Variants of a nanobody designed against tRNA1(Val) (adenine(37)-N6)-methyltransferase

The target is tRNA1(Val) (adenine(37)-N6)-methyltransferase from Pasteurellaceae: MSGFQFKQFNVQHDHCAMKVGTDSILLGAWVALAQVRSVLDMGCGSGLLALMAAQRLSQHYASEQDKNYRISAIEIDPAAAQQAQQNVRRSKWADKIQVVQQDLTAFAADTNARFDLIVANPPYFAAGVACRDLTRQTARYATPENSHLHWLQLAQKMLNPNGRIAFVLPFEAAEQLLQQLEHTALCCTKRTEVITKQGKPPQRLLVEFRLAKSAVRPLTVNEQITIYQRDNRYHQDFIDLTKAFYLKF

The starting nanobody, numbered sequentially along its chain, is: QVQLVETGGGLVQPGGSLRLSCTASGFTFGKSGMNWVRQAPGKGLEWLSSIYPFLDFTLYADSVKGRFTISRDNAKNTLYLQMNSLQPDDTAVYFCAKLKVEGDQRVLAYWGQGTQVTVSS

Predicted starting complex, target first:
Amino acid sequence: MSGFQFKQFNVQHDHCAMKVGTDSILLGAWVALAQVRSVLDMGCGSGLLALMAAQRLSQHYASEQDKNYRISAIEIDPAAAQQAQQNVRRSKWADKIQVVQQDLTAFAADTNARFDLIVANPPYFAAGVACRDLTRQTARYATPENSHLHWLQLAQKMLNPNGRIAFVLPFEAAEQLLQQLEHTALCCTKRTEVITKQGKPPQRLLVEFRLAKSAVRPLTVNEQITIYQRDNRYHQDFIDLTKAFYLKF
Amino acid sequence: QVQLVETGGGLVQPGGSLRLSCTASGFTFGKSGMNWVRQAPGKGLEWLSSIYPFLDFTLYADSVKGRFTISRDNAKNTLYLQMNSLQPDDTAVYFCAKLKVEGDQRVLAYWGQGTQVTVSS
């Protein structure tokens, strides 16, 4: 049985193509929660991002009179969706998170729901590399270089007018996606470079998108986060970002 | 070379309707975000509506929402604006425009010559 223990919840991932990884933890800790009451976790896998959102939103609204929020977690793979459901049922927030086994394109076409925050760690869509069902779905709609655009367009359709979309992507994939925003109604409002080890080039981007309302040019916030110091101890950036989740911090 | 040509403007009475067309060439029309913008006499540019690829996602300015409808025909490379319930303050030159993203900036980089719409009693 393979899993990961956090301060407030546990995630088992034996039956997921993707195991718990630093990219999703970074994304889940990094996203802004201001005015967020509804969350979509696109391609939720083990449910890690949904559980992180529940923990943070419960704390965010702990002192508020209205404590309500909801999280939808969508996963096409039956075994991963079942495991996400099990992880959710074992958590403190089972009543806040709904796991839905469904194809993302079908979900977007069928739903009237709109979300204040949409998060995704989209899979890389190279020829012959697959999350089984997502790869087949994506091949129908786009070339490999356009597959993250398709996920962004699905998110755009389900976004509340003042909502946010947040992705974590490999650095080059994220830069390519940013060059394609003219095919969307979105603009990038925050761009955070993730440097795995101090002194090295960034390997990931955390990116936030919002609906552009007209010719108004929003300012993009640019930041950096470093995970490890040169001596392989955790950098303070990573500790500060993730200390609510990791046991050892 | 990007070219955009608007047609369909004219004189109309208050409460009337017009349908504007914009014929596009020089780029892949079906993969581009397209826009309608107007300029009333003595005023600045006012963005009205956009349409984007994938499910024809549309946005409208509050001033025209419910009265104007943006649409397109990718087979004819043509953008449309259906304008209903026209009022005198809708009098303007109407432009179609193509968006370009340059780094962090969204720019309406390509414009047609415009078509005059006049609403008068």
């Amino acid at each position: 049985m393979s899993g990961f223990q956090f301060k407030q919840f546990n995630v088992q991932h034996d039956h997921c193509a993707m195991k718990v990884g630093t990219d999703s933890i970074l994304l889940g800790a990094w996203v802004a929660l201001a005015q967020v009451r509804s969350v979509l976790d696109m391609g939720c896998g083990s449910g890690l991002l949904a559980l992180m959102a529940a923990q943070r939103l419960s704390q965010h609204y702990a002192s508020e009179q209205d404590k309500n929020y909801r999280i939808s977690a969508i996963e096409i793979d039956p075994a991963a969706a079942q495991q996400a459901q099990q992880n959710v049922r074992r958590s403190k927030w089972a009543d806040k998170i709904q796991v839905v086994q469904q194809d993302l394109t079908a979900f977007a076409a069928d739903t009237n729901a709109r979300f204040d925050l949409i998060v995704a760690n989209p899979p890389y869509f190279a020829a012959g590399v697959a999350c089984r069902d997502l790869t087949r779905q994506t091949a129908r709609y786009a070339t490999p270089e356009n597959s993250h655009l398709h996920w962004l367009q699905l998110a755009q359709k389900m976004l509340n007018p003042n909502g946010r979309i947040a992705f974590v992507l490999p650095f080059e994939a994220a830069e390519q996606l940013l060059q394609q925003l003219e095919h969307t109604a979105l603009c990038c409002t925050k761009r955070t470079e993730v440097i795995t080890k101090q002194g090295k080039p960034p390997q990931r981007l955390l990116v936030e998108f919002r609906l552009a309302k007209s010719a108004v040019r929003p300012l993009t916030v640019n930041e950096q986060i470093t995970i490890y110091q040169r001596d392989n101890r955790y950098h303070q950036d990573f500790i500060d970002l993730t200390k609510a989740f990791y046991l050892k911090f | 070379q990007v070219q955009l040509v608007e047609t369909g403007g004219g004189l109309v009475q208050p409460g009337g309707s017009l349908r504007l067309s914009c014929t596009a060439s020089g780029f892949t029309f079906g993969k581009s975000g397209m826009n309608w913008v107007r300029q009333a006499p003595g005023k600045g540019l006012e963005w009205l509506s956009s349409i984007y690829p994938f499910l024809d996602f549309t946005l409208y300015a509050d001033s025209v929402k419910g009265r104007f409808t943006i649409s397109r025909d990718n087979a004819k490379n043509t953008l449309y604006l259906q304008m209903n319930s026209l009022q005198p303050d809708d009098t303007a030159v109407y432009f179609c425009a193509k968006l370009k993203v340059e780094g962090d900036q969204r720019v309406l980089a390509y414009w047609g010559q415009g078509t005059q719409v006049t609403v008068s009693s």

All structures and binding outcomes described here are computed predictions, not measurements.

The first step is L99S in CDR3, and the modelled interface deteriorates. The leucine rests against target E182, whereas with serine the nanobody cannot be placed reliably on the target. Serine may be too small to fill that space, and L99 stays.

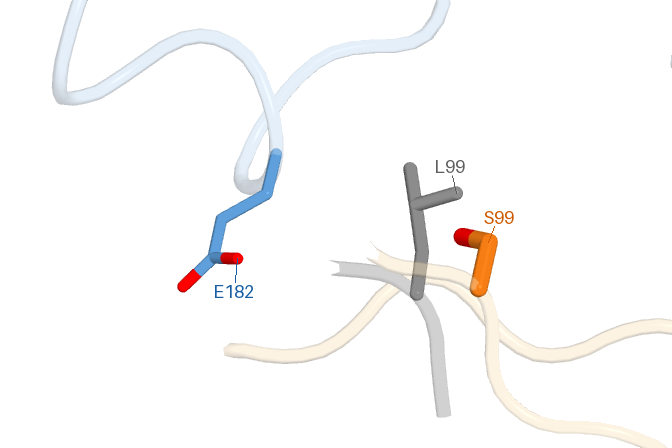
L99S beside target E182, with the old side chain in gray, the new one in orange and the target in blue. Here and below, any dashes link polar atoms that lie close in one sampled model; only those that persist from model to model count as bonds in the text.

S32R, in CDR1 of the starting design, is predicted to diminish binding. The serine only grazes target H183, and the arginine variant has no dependable binding position. A long, charged side chain may be hard to fit here, so the design keeps S32.

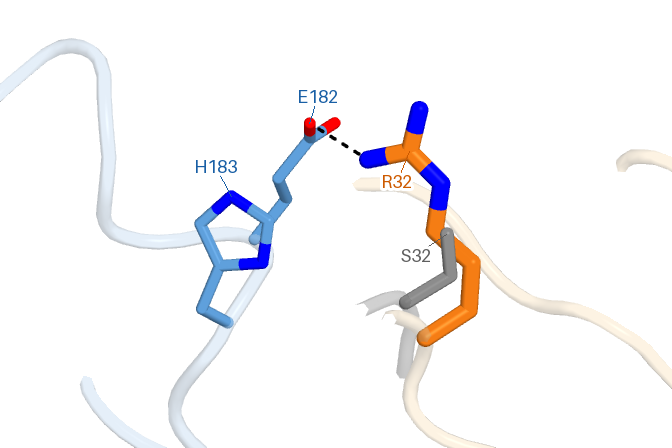
S32R with target E182 and H183.

The next step combines L55F in CDR2 with Q105Y and R106P in CDR3, and is predicted to boost binding. F55 keeps the leucine's contact with target K157 and also reaches A109. Where Q105 only brushes target R217, Y105 lies along R217, P218 and L219 and hydrogen-bonds to the backbone of P218 and T220. P106 gives up the arginine's hydrogen bonds to the target backbone at T184 and L186 and its packing against A185 and A212, making only light contact with C187 and R217. No single replacement can take the credit, and all three pass into the best design so far.

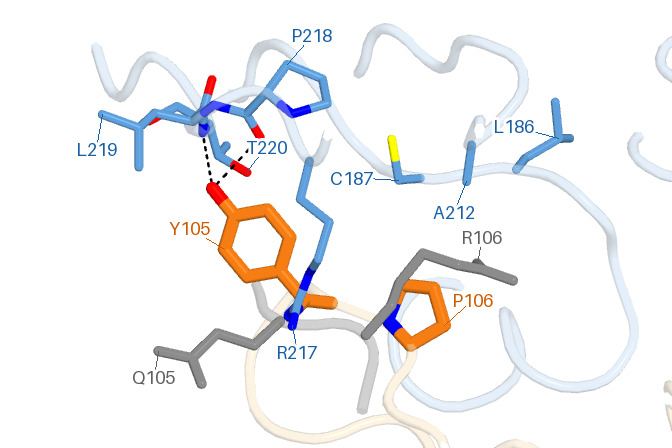
R106P and Q105Y among target L186, C187, A212 and R217 to T220.

On that background, L99Y is predicted to be severely damaging. L99 now sits at the very edge of contact with target E182, yet with tyrosine no reliable complex emerges. Since both a small polar residue and a large aromatic one do worse, the position seems to suit a medium-sized aliphatic side chain, and leucine remains.

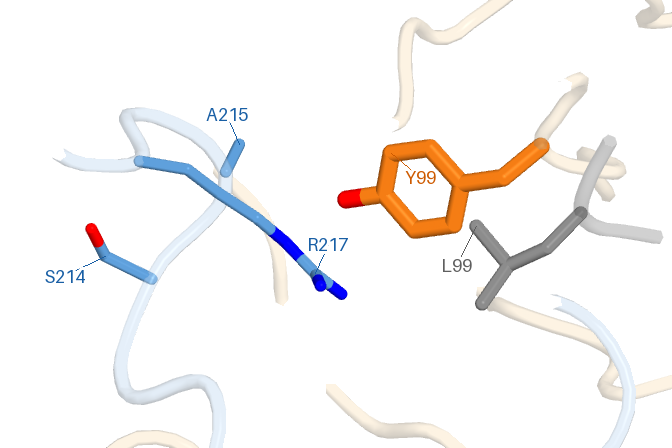
L99Y, shown with target S214, A215 and R217.

With Y52F in CDR2, the modelled interface improves. The ring still lies against target T184 and A185 and now meets H183 too. Elsewhere, binder W47 gains contact with target A215, binder D104 hydrogen-bonds to target Q179, and the backbone of binder P106 bonds to target R217. Removing the hydroxyl may let the ring settle against this target loop without burying a polar group. F52 is carried forward.

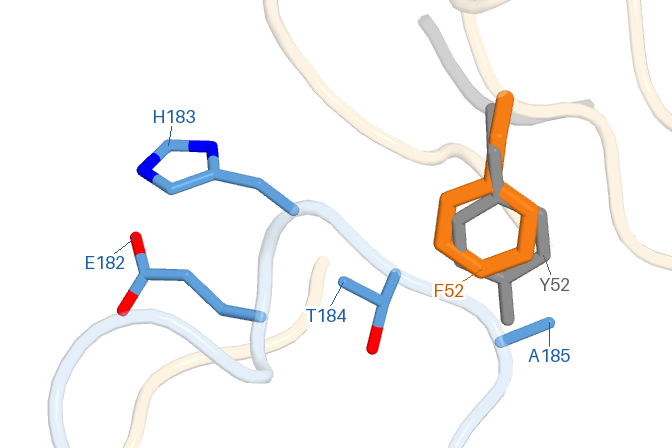
Y52F beside target E182, H183, T184 and A185.

Y105Q, which restores the starting residue, is predicted to boost binding greatly. In the best design so far, the tyrosine has only a glancing contact with target T220. Glutamine hydrogen-bonds to T220 and to the backbone of target C188, and packs against that cysteine as well. Binder P106 and L108 also gain packing against target C187 and A215, respectively. A slim amide appears to suit the target strand at C188 better than a bulky ring, which suggests that the earlier triple replacement owes its gain to one or both of the other changes. Q105 is kept.

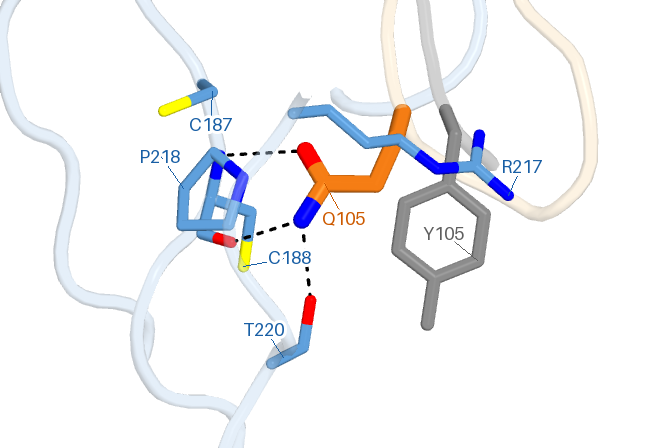
Y105Q with target C187, C188, R217, P218 and T220.

F52V is predicted to be tolerated, with little change either way. Valine holds on to target T184 and A185 but not H183, which binder K31 and P53 contact instead, and binder G33 gains a backbone hydrogen bond with target E182. Against this, binder F55 loses target A109 and binder D104 its bond to target Q179. A nonpolar side chain seems sufficient here even without a ring, but with no clear gain F52 stays.

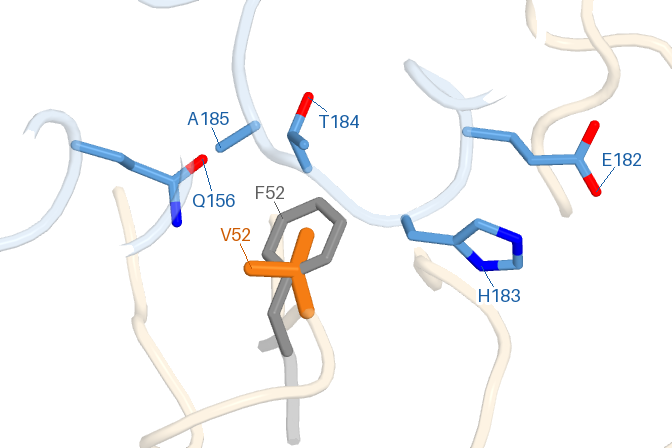
F52V with target Q156 and E182 to A185.

The modelled interface deteriorates sharply with P106Q. Proline sits against target L181 and C187, while glutamine keeps the L181 contact and hydrogen-bonds to the backbone of L181 and L186. Packing is lost elsewhere, however, as binder F52, F55 and V101 part from target H183, A109 and L181, respectively. The rigid proline may hold CDR3 in a shape that matters more than the added bonds, and it is retained.

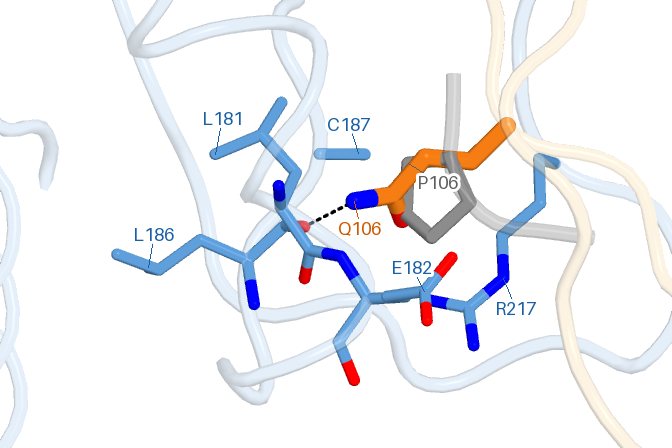
P106Q among target L181, E182, L186, C187 and R217.

Together, F54V, L99T and Q105G are predicted to diminish binding substantially. F54 spans H150, Q153 and L154 on a target helix, of which valine reaches only Q153. T99 still touches target E182 and adds a hydrogen bond to its backbone. G105 exchanges the glutamine's bonds to target C188 and T220 for a backbone bond to R217. Binder K31 and F55 gain contacts, but binder W47 loses target K213 and A215, and binder L59 loses target L211. The cost cannot be assigned to any one replacement, and none is kept.

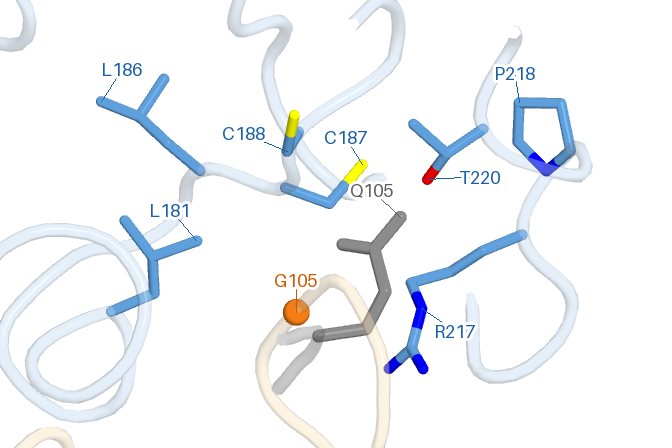
Q105G with target L181, L186 to C188, R217, P218 and T220.

V107I in CDR3 leaves the modelled interface about as good as before. Valine packs against target R217, which isoleucine only skims. Binder G103 takes over from D104 in bonding to target Q179, and binder Q105 adds a bond to the backbone of target P218. The extra carbon brings no evident benefit, so V107 stays.

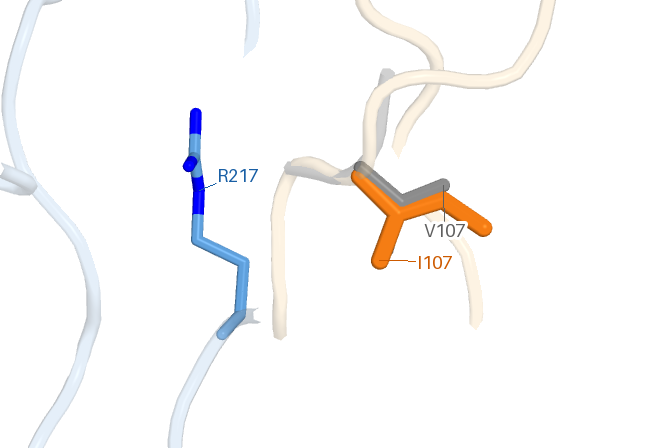
V107I beside target R217.

In CDR2, L59M is predicted to be tolerated, without advantage. Leucine touches target L211 and K213, and methionine keeps L211 while trading K213 for A185. Either nonpolar side chain seems able to cover L211, and the best design so far is unchanged.

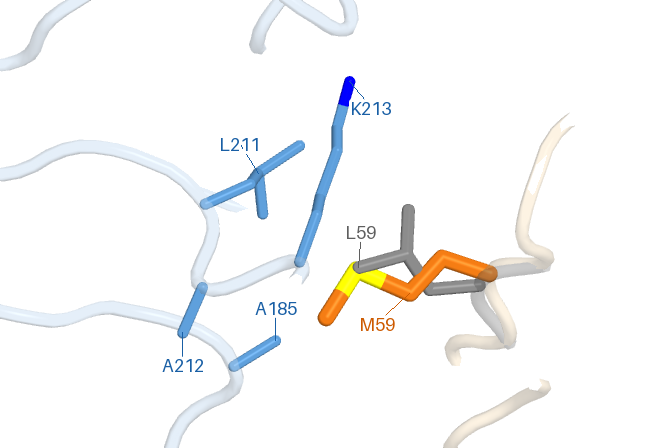
L59M with target A185, L211, A212 and K213.

The replacement L108K in CDR3 is predicted to be highly damaging. The leucine rests on target A215, and the lysine variant has no trustworthy placement. An alanine methyl group offers nothing to offset a charge, which may explain the result. L108 is retained.

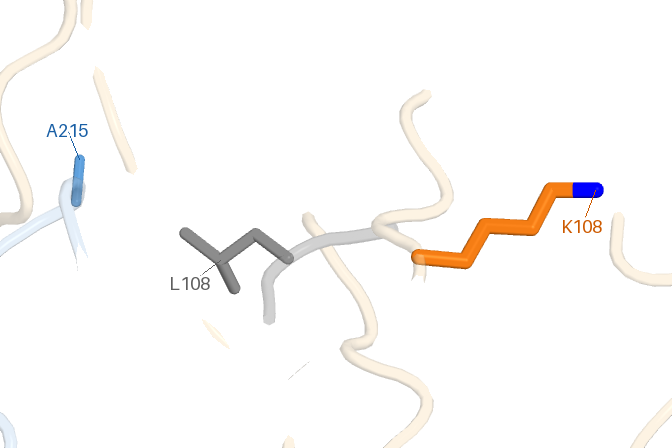
L108K near target A215, with the variant laid onto the earlier design's pose.

When G33Q, F55Y and V101A are made in one step, the modelled interface deteriorates badly. Beforehand, G33 just reaches target E182, F55 lies on target A109 and K157, and V101 packs against target Q179, L181 and E182, with a backbone hydrogen bond to E182. Afterward the complex is too uncertain for contacts to be read. Crowding at 33, a hydroxyl at 55 or lost packing at 101 could each contribute, and all three replacements are dropped.

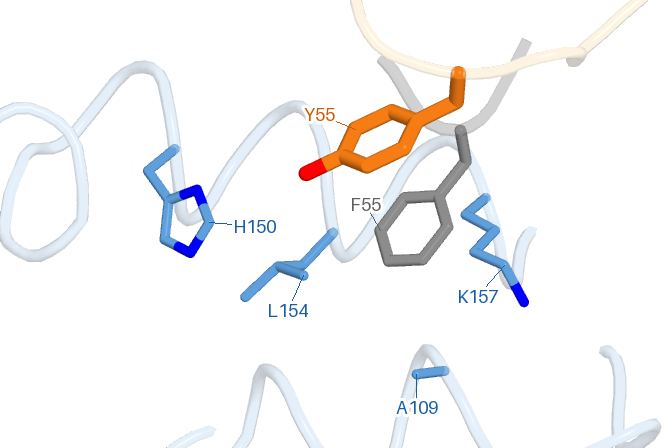
F55Y near target A109, H150, L154 and K157, with the variant laid onto the earlier design's pose.

F55I on its own is predicted to diminish binding steeply. Phenylalanine bridges target A109 and K157, whereas isoleucine sits on Q153 and L154. Binder G33, F52 and P53 make new contacts with target H183, Q156 and Q153, respectively, while binder W47 loses its hold on target K213 to A215. The whole nanobody appears to shift, suggesting that the ring helps set its position. F55 stays.

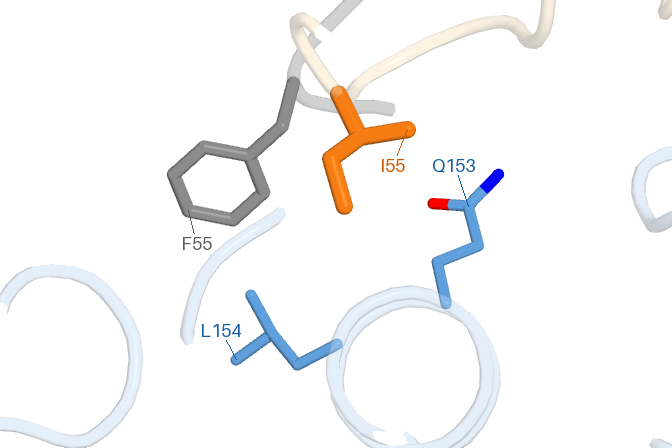
F55I with target Q153 and L154, with the old binder laid onto the new pose.

With F54W, the modelled interface deteriorates. Tryptophan keeps target H150 and Q153 but loses L154, and neighboring binder F55 loses target A109. Binder D104 trades its hydrogen bond to target Q179 for a salt bridge with R191, and binder G103 and Q105 gain hydrogen bonds. These gains apparently fail to make up for the larger ring's poorer fit on the helix, so F54 is kept.

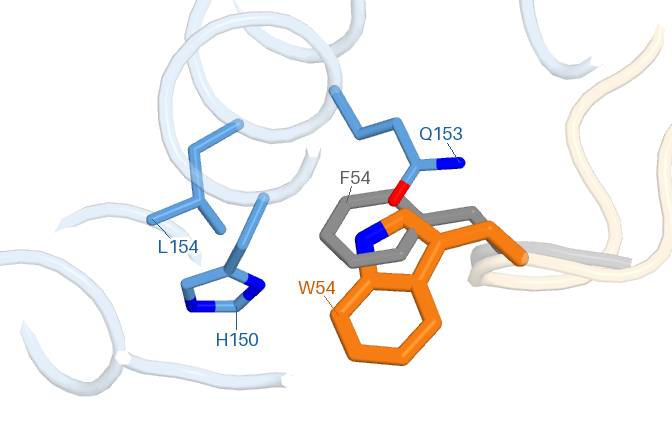
F54W against target H150, Q153 and L154.

The best design overall is the one obtained with Y105Q. It differs from the start by Y52F, L55F and R106P, is predicted to bind far better, and has a confidently modelled interface. Its sequence is: QVQLVETGGGLVQPGGSLRLSCTASGFTFGKSGMNWVRQAPGKGLEWLSSIFPFFDFTLYADSVKGRFTISRDNAKNTLYLQMNSLQPDDTAVYFCAKLKVEGDQPVLAYWGQGTQVTVSS

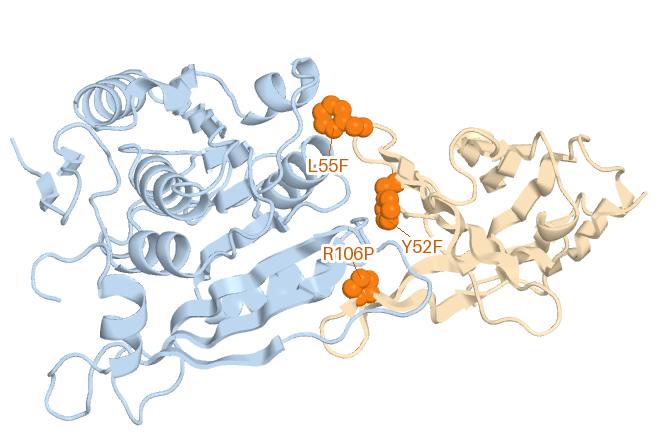
The final complex, with the target in pale blue, the binder in pale orange and the side chains that differ from the start as orange spheres.

Against this target, the predictions favor a nonpolar CDR2. Phenylalanine at binder position 54 covers the target helix at H150, Q153 and L154, and another at 55 spans target A109 and K157. Position 52 takes phenylalanine or valine against target T184 and A185, and 59 takes leucine or methionine against target L211. Binder F57 and framework W47 extend the packing, though neither is varied.

In CDR3, the predictions favor glutamine at 105 for hydrogen bonds to target C188 and T220, proline at 106 against target L181 and C187, and leucines at 99 and 108 against target E182 and A215. Binder V101 contacts target Q179, L181 and E182 but is never changed alone, and 107 accepts valine or isoleucine.

The predictions argue against arginine at 32, lysine at 108, serine or tyrosine at 99, tyrosine at 52 or 105, tryptophan at 54, isoleucine at 55 and glutamine at 106. Those at 54, 55 and 106 each add polar contacts yet fare worse, so the predictions favor preserving the fitted nonpolar packing over trading it for extra hydrogen bonds.